The target was GD17931, a protein from Bilateria.

Target sequence: MPLLHVLSNSDRITMIRNAVWTLSNLCRGKSPPADFAKIVHGLPILARLLEYTDADVLSDTCWAIGYLSEGPNDKIQAVIDSGVCRRLVELLLHPQQNVSTAALRAVGNIVTGDDQQTQVILGYNALPRISHLLHSTAETIKKESCWTISNIAAGNREQIQALINANIFRS

Starting nanobody, numbered sequentially along the chain like the target: QVQLVESGGGLVQAGGSLRLSCAASGITGGILVSAWYRQDPGKQRALVARINRFGDTSYDDSVKGRFTISRDNAKNTVHLQMNSLKPEDTAVYYCNAIASAKSKEYWGQGTQVTVSS

Predicted complex (target, then binder):
């Protein structure tokens, strides 16, 4: 795809911002199986873009990953296999709220997966970060944090115990 | 014990409108994605419209501008408003949901829509 070629080969931040915004919108607007098979080739590029410092790049990259995580466990597994989960968890507490919101929605989508997929997120120490977000003054972040916790609570006994140990339920 | 129950199908003249509804019961933890598919005679099921948990929608090109998917969170119900119906829209319409817990996929039994010329 010409868009993926631009993202692979450009050094200019303004071109990268526009290209990742466009990629995020393509991920948002359509999810047929044929489109996912083409868009999944963008996952290695999205993983690289998570290492940028630009907040607009980070936010749109997280949104794209979140949209790609909407679906059955095979879509979630493709996202996990691209290696993005560590950085997504780190970005939960990013100082720019548009980044932390987008990261939280991506993490929330990933933990809708099976117990093993959820455990990948927990293994990067997500619970203290989600617990902090539960106390956000932003209503959207509080609601997304609760959604995320409810899906972790649907997991196995060790995962439920991890929620208890993190004092999540007092909040 | 998850059930998706479609309603609102039937016979309608070309140019007319129908509103399909899909009531979900037994899904704990909520719904990640809701969708409507249709199956033309002799073909595979095809996506018609989709709505995610953020409220973002997408549509097959053949129905854009004529069909609207919407969600009633209070009743756990998804609707498909079908306007300006054409004979080509004749199909069995299926409700589809992906539950947030474990991303399990569920299907309704289908409802017939027939558009007469």
């Amino acid at each position: 795809m010409p868009l993926l070629h631009v993202l692979s080969n450009s050094d200019r931040i303004t071109m990268i911002r526009n290209a990742v915004w466009t990629l995020s919108n393509l991920c948002r607007g359509k999810s047929p199986p044929a489109d996912f098979a083409k868009i999944v080739h963008g996952l290695p590029i999205l993983a690289r873009l998570l290492e940028y410092t630009d907040a607009d790049v980070l936010s749109d990259t997280c949104w794209a990953i979140g949209y790609l995580s909407e679906g059955p466990n095979d879509k979630i597994q493709a996202v996990i296999d691209s290696g993005v989960c560590r950085r997504l968890v780190e970005l939960l507490l990013h100082p720019q709220q548009n980044v932390s919101t987008a990261a939280l929605r991506a993490v929330g989508n990933i933990v809708t997966g099976d117990d093993q997929q959820t455990q990948v997120i927990l293994g990067y120490n997500a619970l203290p970060r989600i617990s902090h977000l539960l106390h956000s003054t932003a209503e959207t972040i509080k609601k997304e944090s609760c959604w995320t916790i409810s899906n972790i609570a649907a997991g196995n006994r060790e995962q439920i115990q991890a929620l208890i140990n993190a004092n999540i339920f007092r909040s | 014990q998850v059930q998706l129950v479609e309603s609102g199908g039937g016979l309608v003249q070309a140019g007319g409108s129908l509103r399909l509804s899909c009531a979900a019961s037994g899904i704990t933890g909520g719904i990640l994605v809701s969708a409507w598919y249709r199956q033309d005679p002799g073909k595979q099921r095809a996506l018609v419209a989709r709505i995610n948990r953020f409220g973002d929608t997408s549509y097959d090109d053949s129905v854009k501008g004529r069909f609207t998917i919407s969600r009633d969170n209070a009743k756990n119900t998804v609707h498909l408003q079908m306007n300006s119906l054409k004979p080509e829209d004749t199909a069995v319409y299926y409700c589809n949901a992906i539950a947030s817990a474990k991303s399990k996929e569920y299907w309704g039994q289908g409802t017939q829509v027939t558009v007469s010329s």

Every structure and every change in affinity described here was predicted by computer, and none was measured at the bench.

Trial 1 tested S100Y in CDR3 of the starting nanobody, which served as the baseline (the best design so far). The serine lay against target W147 and hydrogen-bonded to target N151. The result was a large predicted loss. The variant had no reliable binding pose, but an aromatic ring was plausibly too bulky for a site that suited a small polar group.

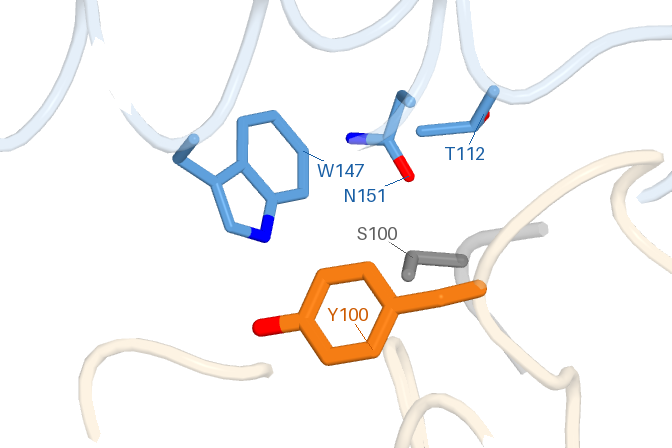
S100Y near target T112, W147 and N151, with the old side chain in gray, the new one in orange and target residues in blue. These views use one predicted model apiece and draw its polar contacts as dashes; the discussion ignores those that don't recur across predictions.

Trial 2 combined R50Y/R53A/I98Q. In CDR2, R50 formed a salt bridge and a hydrogen bond with target E70, while R53 paired with target E144, hydrogen-bonded to N109 and rested on W147. In CDR3, I98 covered target G71 and P72. The combination was expected to reduce affinity sharply, and no dependable complex emerged. Removing charge pairs while making a nonpolar contact polar could explain this, although no single substitution could be blamed.

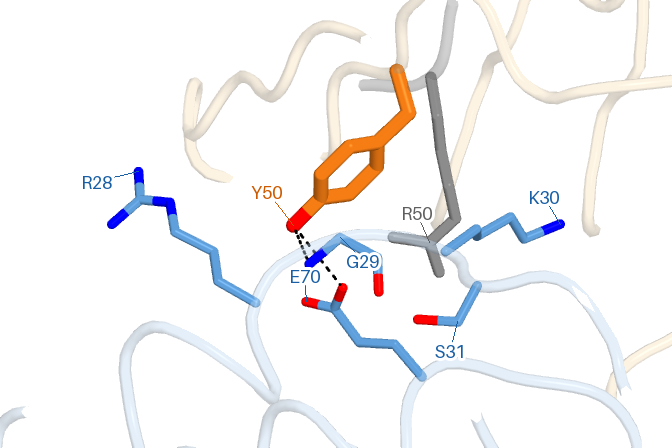
R50Y beside target R28, G29, K30, S31 and E70.

In trial 3, S58D replaced a CDR2 serine that only grazed target G29 and K30. Predicted affinity was essentially unchanged, and the baseline stayed. The aspartate formed a salt bridge with target R28, while binder R50 lost its hydrogen bond to the target E70 backbone. The new pair may have added little because binder D56 already engaged R28.

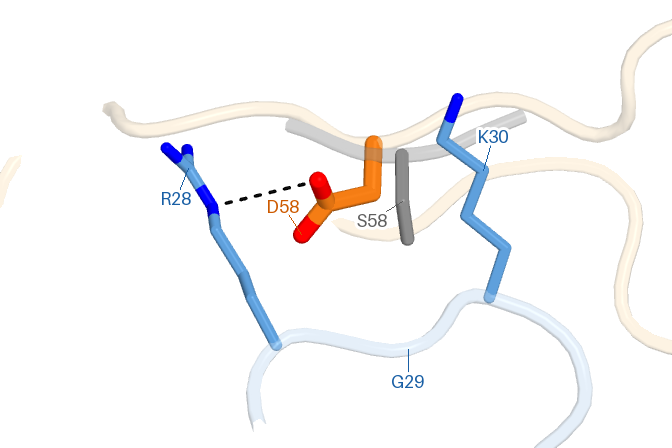
S58D with target R28, G29 and K30.

Trial 4 introduced G29L in CDR1, where the glycine made only glancing contact with target W147 and N151. A large loss of affinity was predicted. With no trustworthy pose, the contacts offered no explanation.

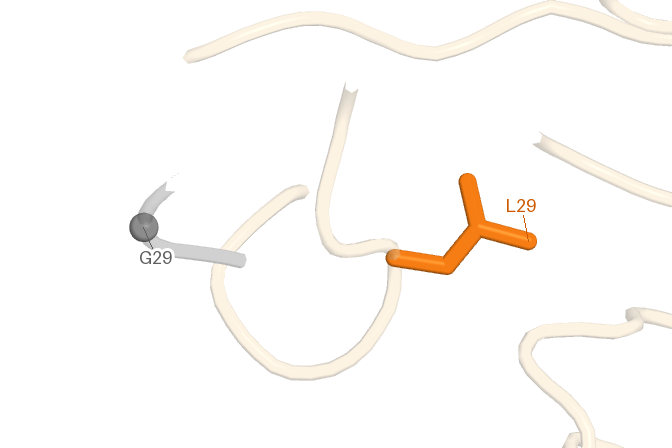
G29L laid onto the baseline pose, with no target residue close enough to be drawn.

Trial 5 examined N52F, replacing a CDR2 asparagine that packed against target E70 and hydrogen-bonded to it. This substitution was expected to reduce affinity greatly. The variant could not be placed with confidence, but phenylalanine cannot supply that hydrogen bond and would probably crowd the carboxylate with a nonpolar ring.

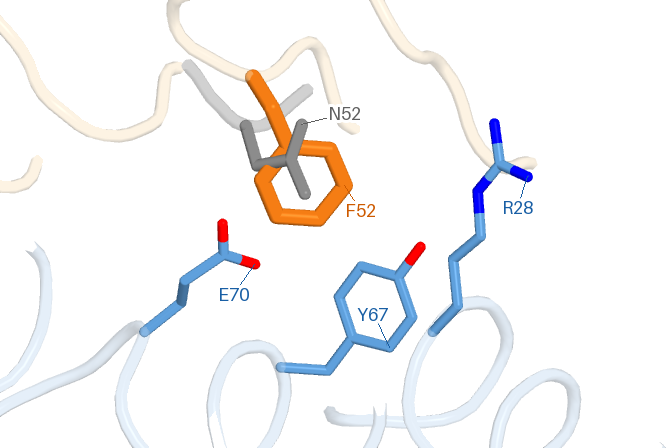
N52F among target R28, Y67 and E70.

In trial 6, D56N removed the charge from a CDR2 residue that formed a salt bridge with target R28. It produced no appreciable predicted change and was not kept. The asparagine merely brushed target R28 and Y67. Elsewhere, the binder K102 backbone gained a hydrogen bond to target N73, while binder R50 and I98 each gave up some contact. The salt bridge thus appeared dispensable, perhaps because small adjustments compensated for it.

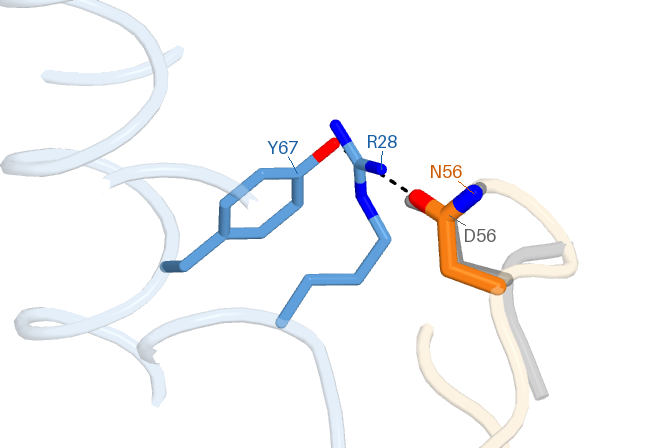
D56N next to target R28 and Y67.

Trial 7 paired L32K/S100Y. L32, in CDR1, rested on target T112, and S100 contacted target W147 and N151. The pair gave a large predicted loss and no credible pose. Because S100Y had done the same alone, the trial revealed little about the lysine.

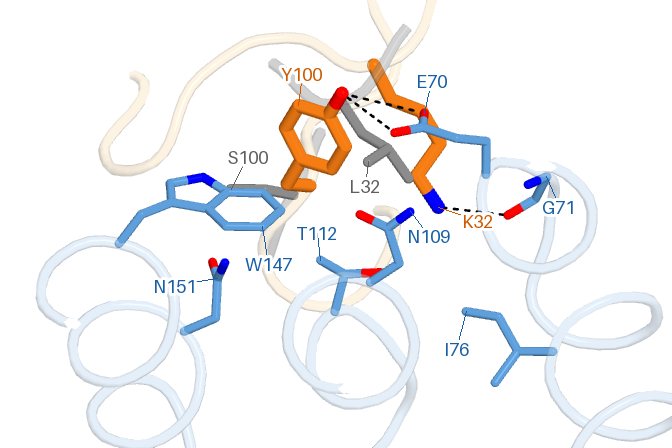
L32K/S100Y with target E70, G71, N109, T112, W147 and N151.

Trial 8 tried S100N at the same serine beside target W147 and N151. Affinity was expected to stay about level, so the baseline was retained. Asparagine preserved both the packing on W147 and the hydrogen bond to N151, although binder R53 lost its bond to target N109. A modest polar side chain apparently fitted where tyrosine had not.

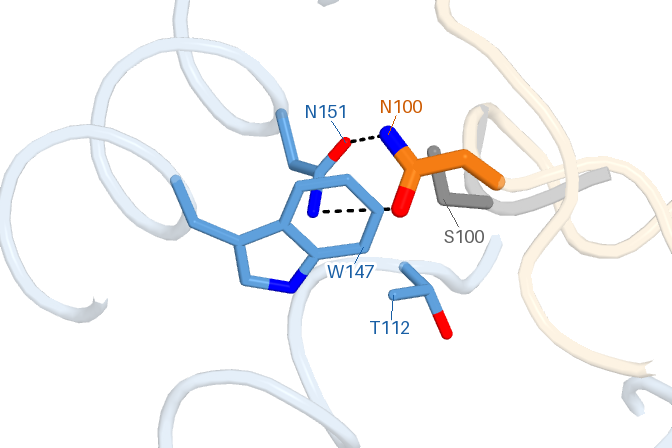
S100N near target T112, W147 and N151.

Trial 9 made the substitutions L32A/S58Y/I98F. The original side chains respectively packed on target T112, skimmed target G29 and K30, and covered target G71 and P72. The outcome was a predicted loss, and the pose was too uncertain to interpret. Alanine may have left a gap, or phenylalanine may have fitted poorly, but the effects could not be separated.

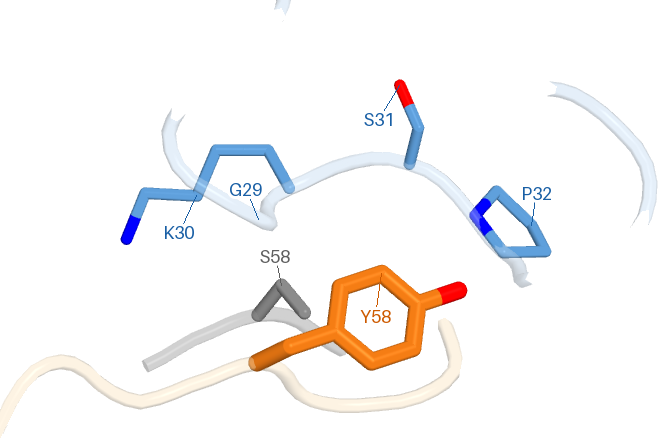
S58Y beside target G29, K30, S31 and P32.

Trial 10 brought together G29L/L32K/S58D. In the baseline, binder G29 and S58 scarcely reached the target, and L32 lay on target T112. Together the substitutions were expected to enhance affinity, and the variant became the new baseline. L29 packed on target S150, and D58 hydrogen-bonded to target Y67. K32 stayed against target T112 and added hydrogen bonds to it and to the backbone of target E70 and G71. Binder K102 and S103 gained bonds to target N73, whereas R50 lost its bonds to E70 and R53 its bond to N109.

Lysine plausibly suited this site because its hydrocarbon stem can pack while its amino group donates hydrogen bonds. It was never tested alone, however, so the credit belonged to the set. G29L had given a large predicted loss by itself, which showed how much its effect depended on the accompanying substitutions.

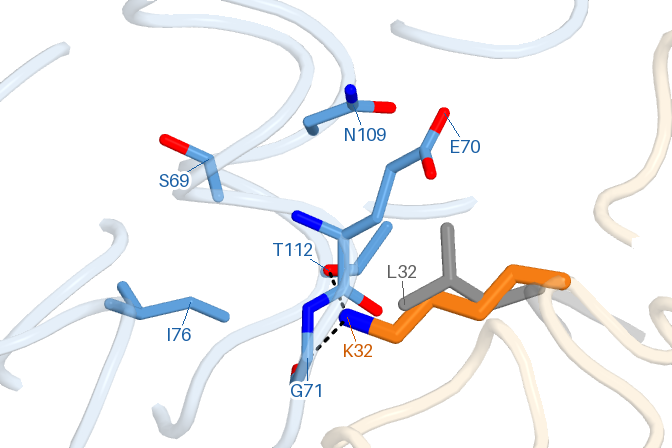
L32K among target S69, E70, G71, I76, N109 and T112.

Trial 11 applied L29N/D58Y to this baseline, exchanging the leucine on target S150 and the aspartate bonded to target Y67. A further gain was predicted, and both substitutions were carried forward. N29 hydrogen-bonded to target N151 and the S150 backbone, while Y58 packed on target G29. Binder D56 and I98 added packing on target R28 and P72, respectively, although binder R53 came near the like-charged target R105. An amide probably matched the polar surface around N151 better than leucine, and the ring offered a broad face to the target loop, but neither effect was isolated.

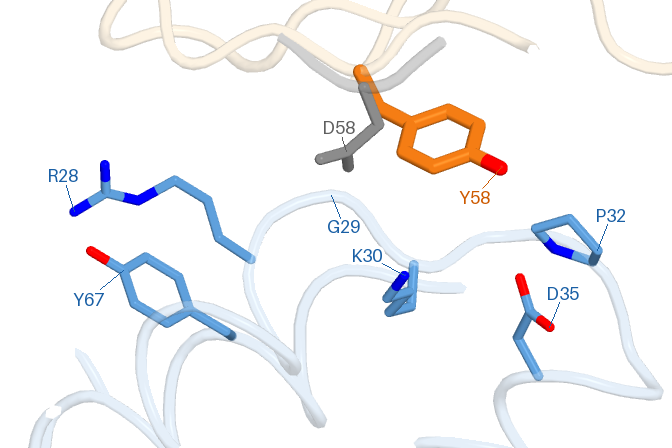
D58Y with target R28, G29, K30, P32 and Y67.

Trial 12 tested K32N/K102L. K32 packed against and hydrogen-bonded to target G71 and T112. K102, in CDR3, formed a salt bridge with target D115, contacted A154, and bonded through its backbone to N73 and T112. The substitutions were expected to reduce affinity substantially. N32 made only a hydrogen bond to the target E70 backbone. L102 kept the main-chain bonds and packed on target D114, but lost D115 and A154. The reach and charge of one or both lysines therefore seemed important.

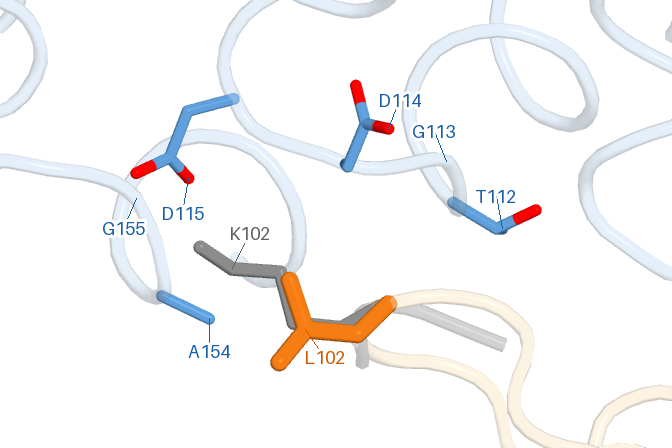
K102L near target T112, D114, D115 and A154.

Trial 13 returned to S100Y in the current baseline, where the serine simply packed on target W147. Again there was a large predicted loss. This time a pose was obtained, with the tyrosine touching target E70, T112 and W147 and hydrogen-bonding to E70. However, binder N29 lost its bond to target S150, and binder L47 and N52 lost their packing on target P32 and E70. The ring seemed to make its own contacts at the expense of the surrounding fit.

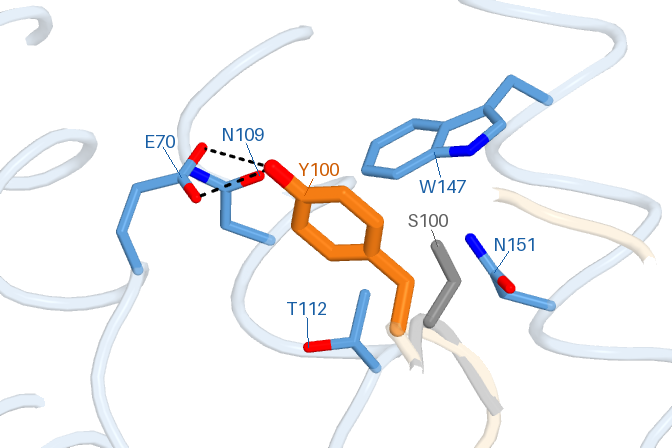
S100Y among target E70, N109, T112, W147 and N151.

Trial 14 combined N29T/K102T/S103V. N29 bonded to target S150 and N151, K102 paired with target D115, and S103 in CDR3 hydrogen-bonded to target N73 and T112. Predicted affinity fell steeply, and no convincing pose remained. The loss of an amide, a positive charge and the serine hydroxyl could each have contributed.

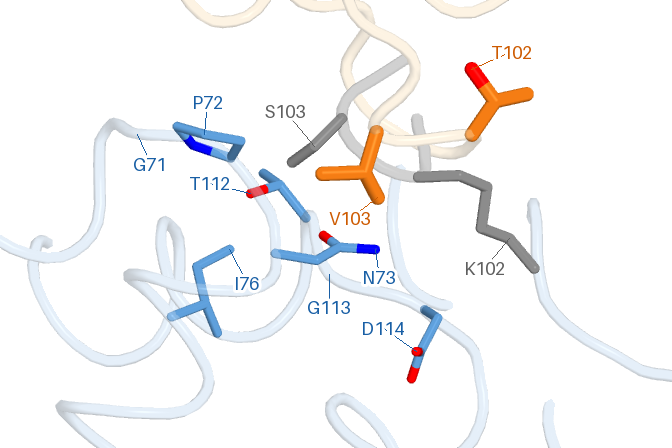
K102T/S103V beside target G71, P72, N73, T112 and D114.

In trial 15, S103T added a methyl group to the serine that bonded to target N73 and T112. Even this small change was expected to reduce affinity greatly. Threonine retained the bonds to T112 and packed on target P72, but lost the bond to N73. Other contacts shifted as well, with binder N29 losing its bond to target N151 and binder R53 regaining one to N109. The branched side chain was probably too large to sit as serine had.

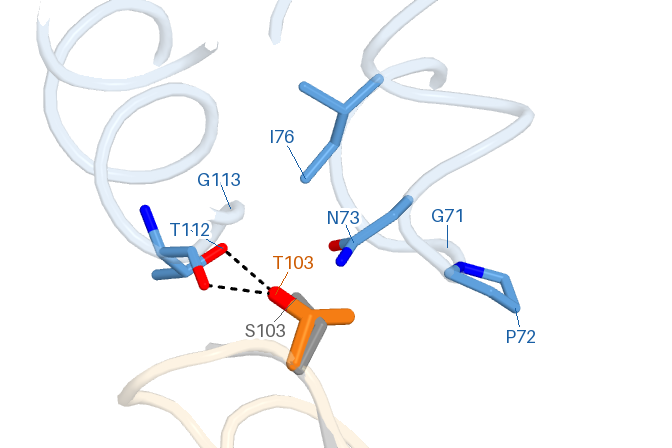
S103T with target G71, P72, N73 and T112.

Trial 16 examined I98L, replacing the CDR3 isoleucine that rested on target P72. The result was a predicted gain, and the variant became the baseline. Leucine covered both target G71 and P72, although binder L47 lost contact with target P32. Moving the branch farther from the backbone probably let the side chain lie better against this loop while remaining nonpolar.

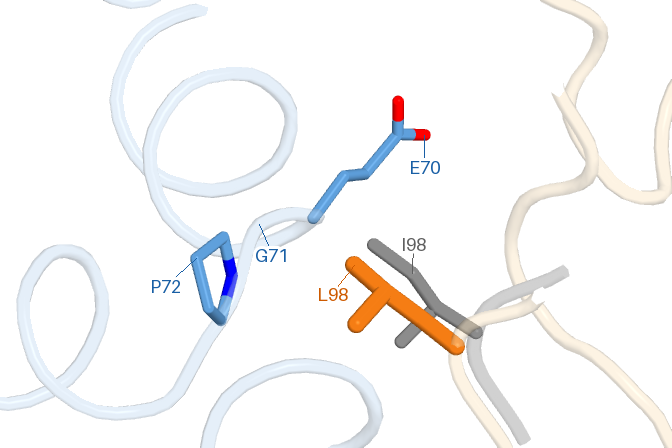
I98L near target E70, G71 and P72.

The best design overall came from trial 16 and carried G29N/L32K/S58Y/I98L relative to the start. It represented a large predicted gain in affinity, with moderate confidence in the modelled interface.

Final nanobody: QVQLVESGGGLVQAGGSLRLSCAASGITNGIKVSAWYRQDPGKQRALVARINRFGDTYYDDSVKGRFTISRDNAKNTVHLQMNSLKPEDTAVYYCNALASAKSKEYWGQGTQVTVSS

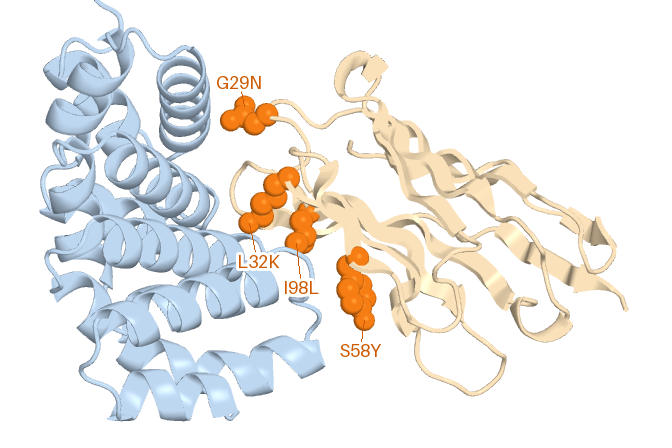
The whole final complex, with the target in pale blue, the binder in pale orange and side chains that differ from the start as orange spheres.

For this target, the predictions favor a binder that surrounds T112 and the E70 to N73 stretch with closely fitted side chains. On the binder, single substitutions support serine at 103 for hydrogen bonding, asparagine at 52 facing target E70, leucine at 98 over target G71 and P72, and a small polar residue at 100 against target W147. Evidence from combined substitutions points to lysine at 32 for target G71 and T112, lysine at 102 for target D115, asparagine at 29 for target S150 and N151, and tyrosine at 58, which ended up against target P32. Binder R53 and F54 cover the target patch around R105, E144 and W147, though neither was tested alone, and the charge at binder position 56 appears optional. The predictions argue against aromatic rings at 52 or 100, a branched side chain at 103, and replacing both lysines with shorter, uncharged residues.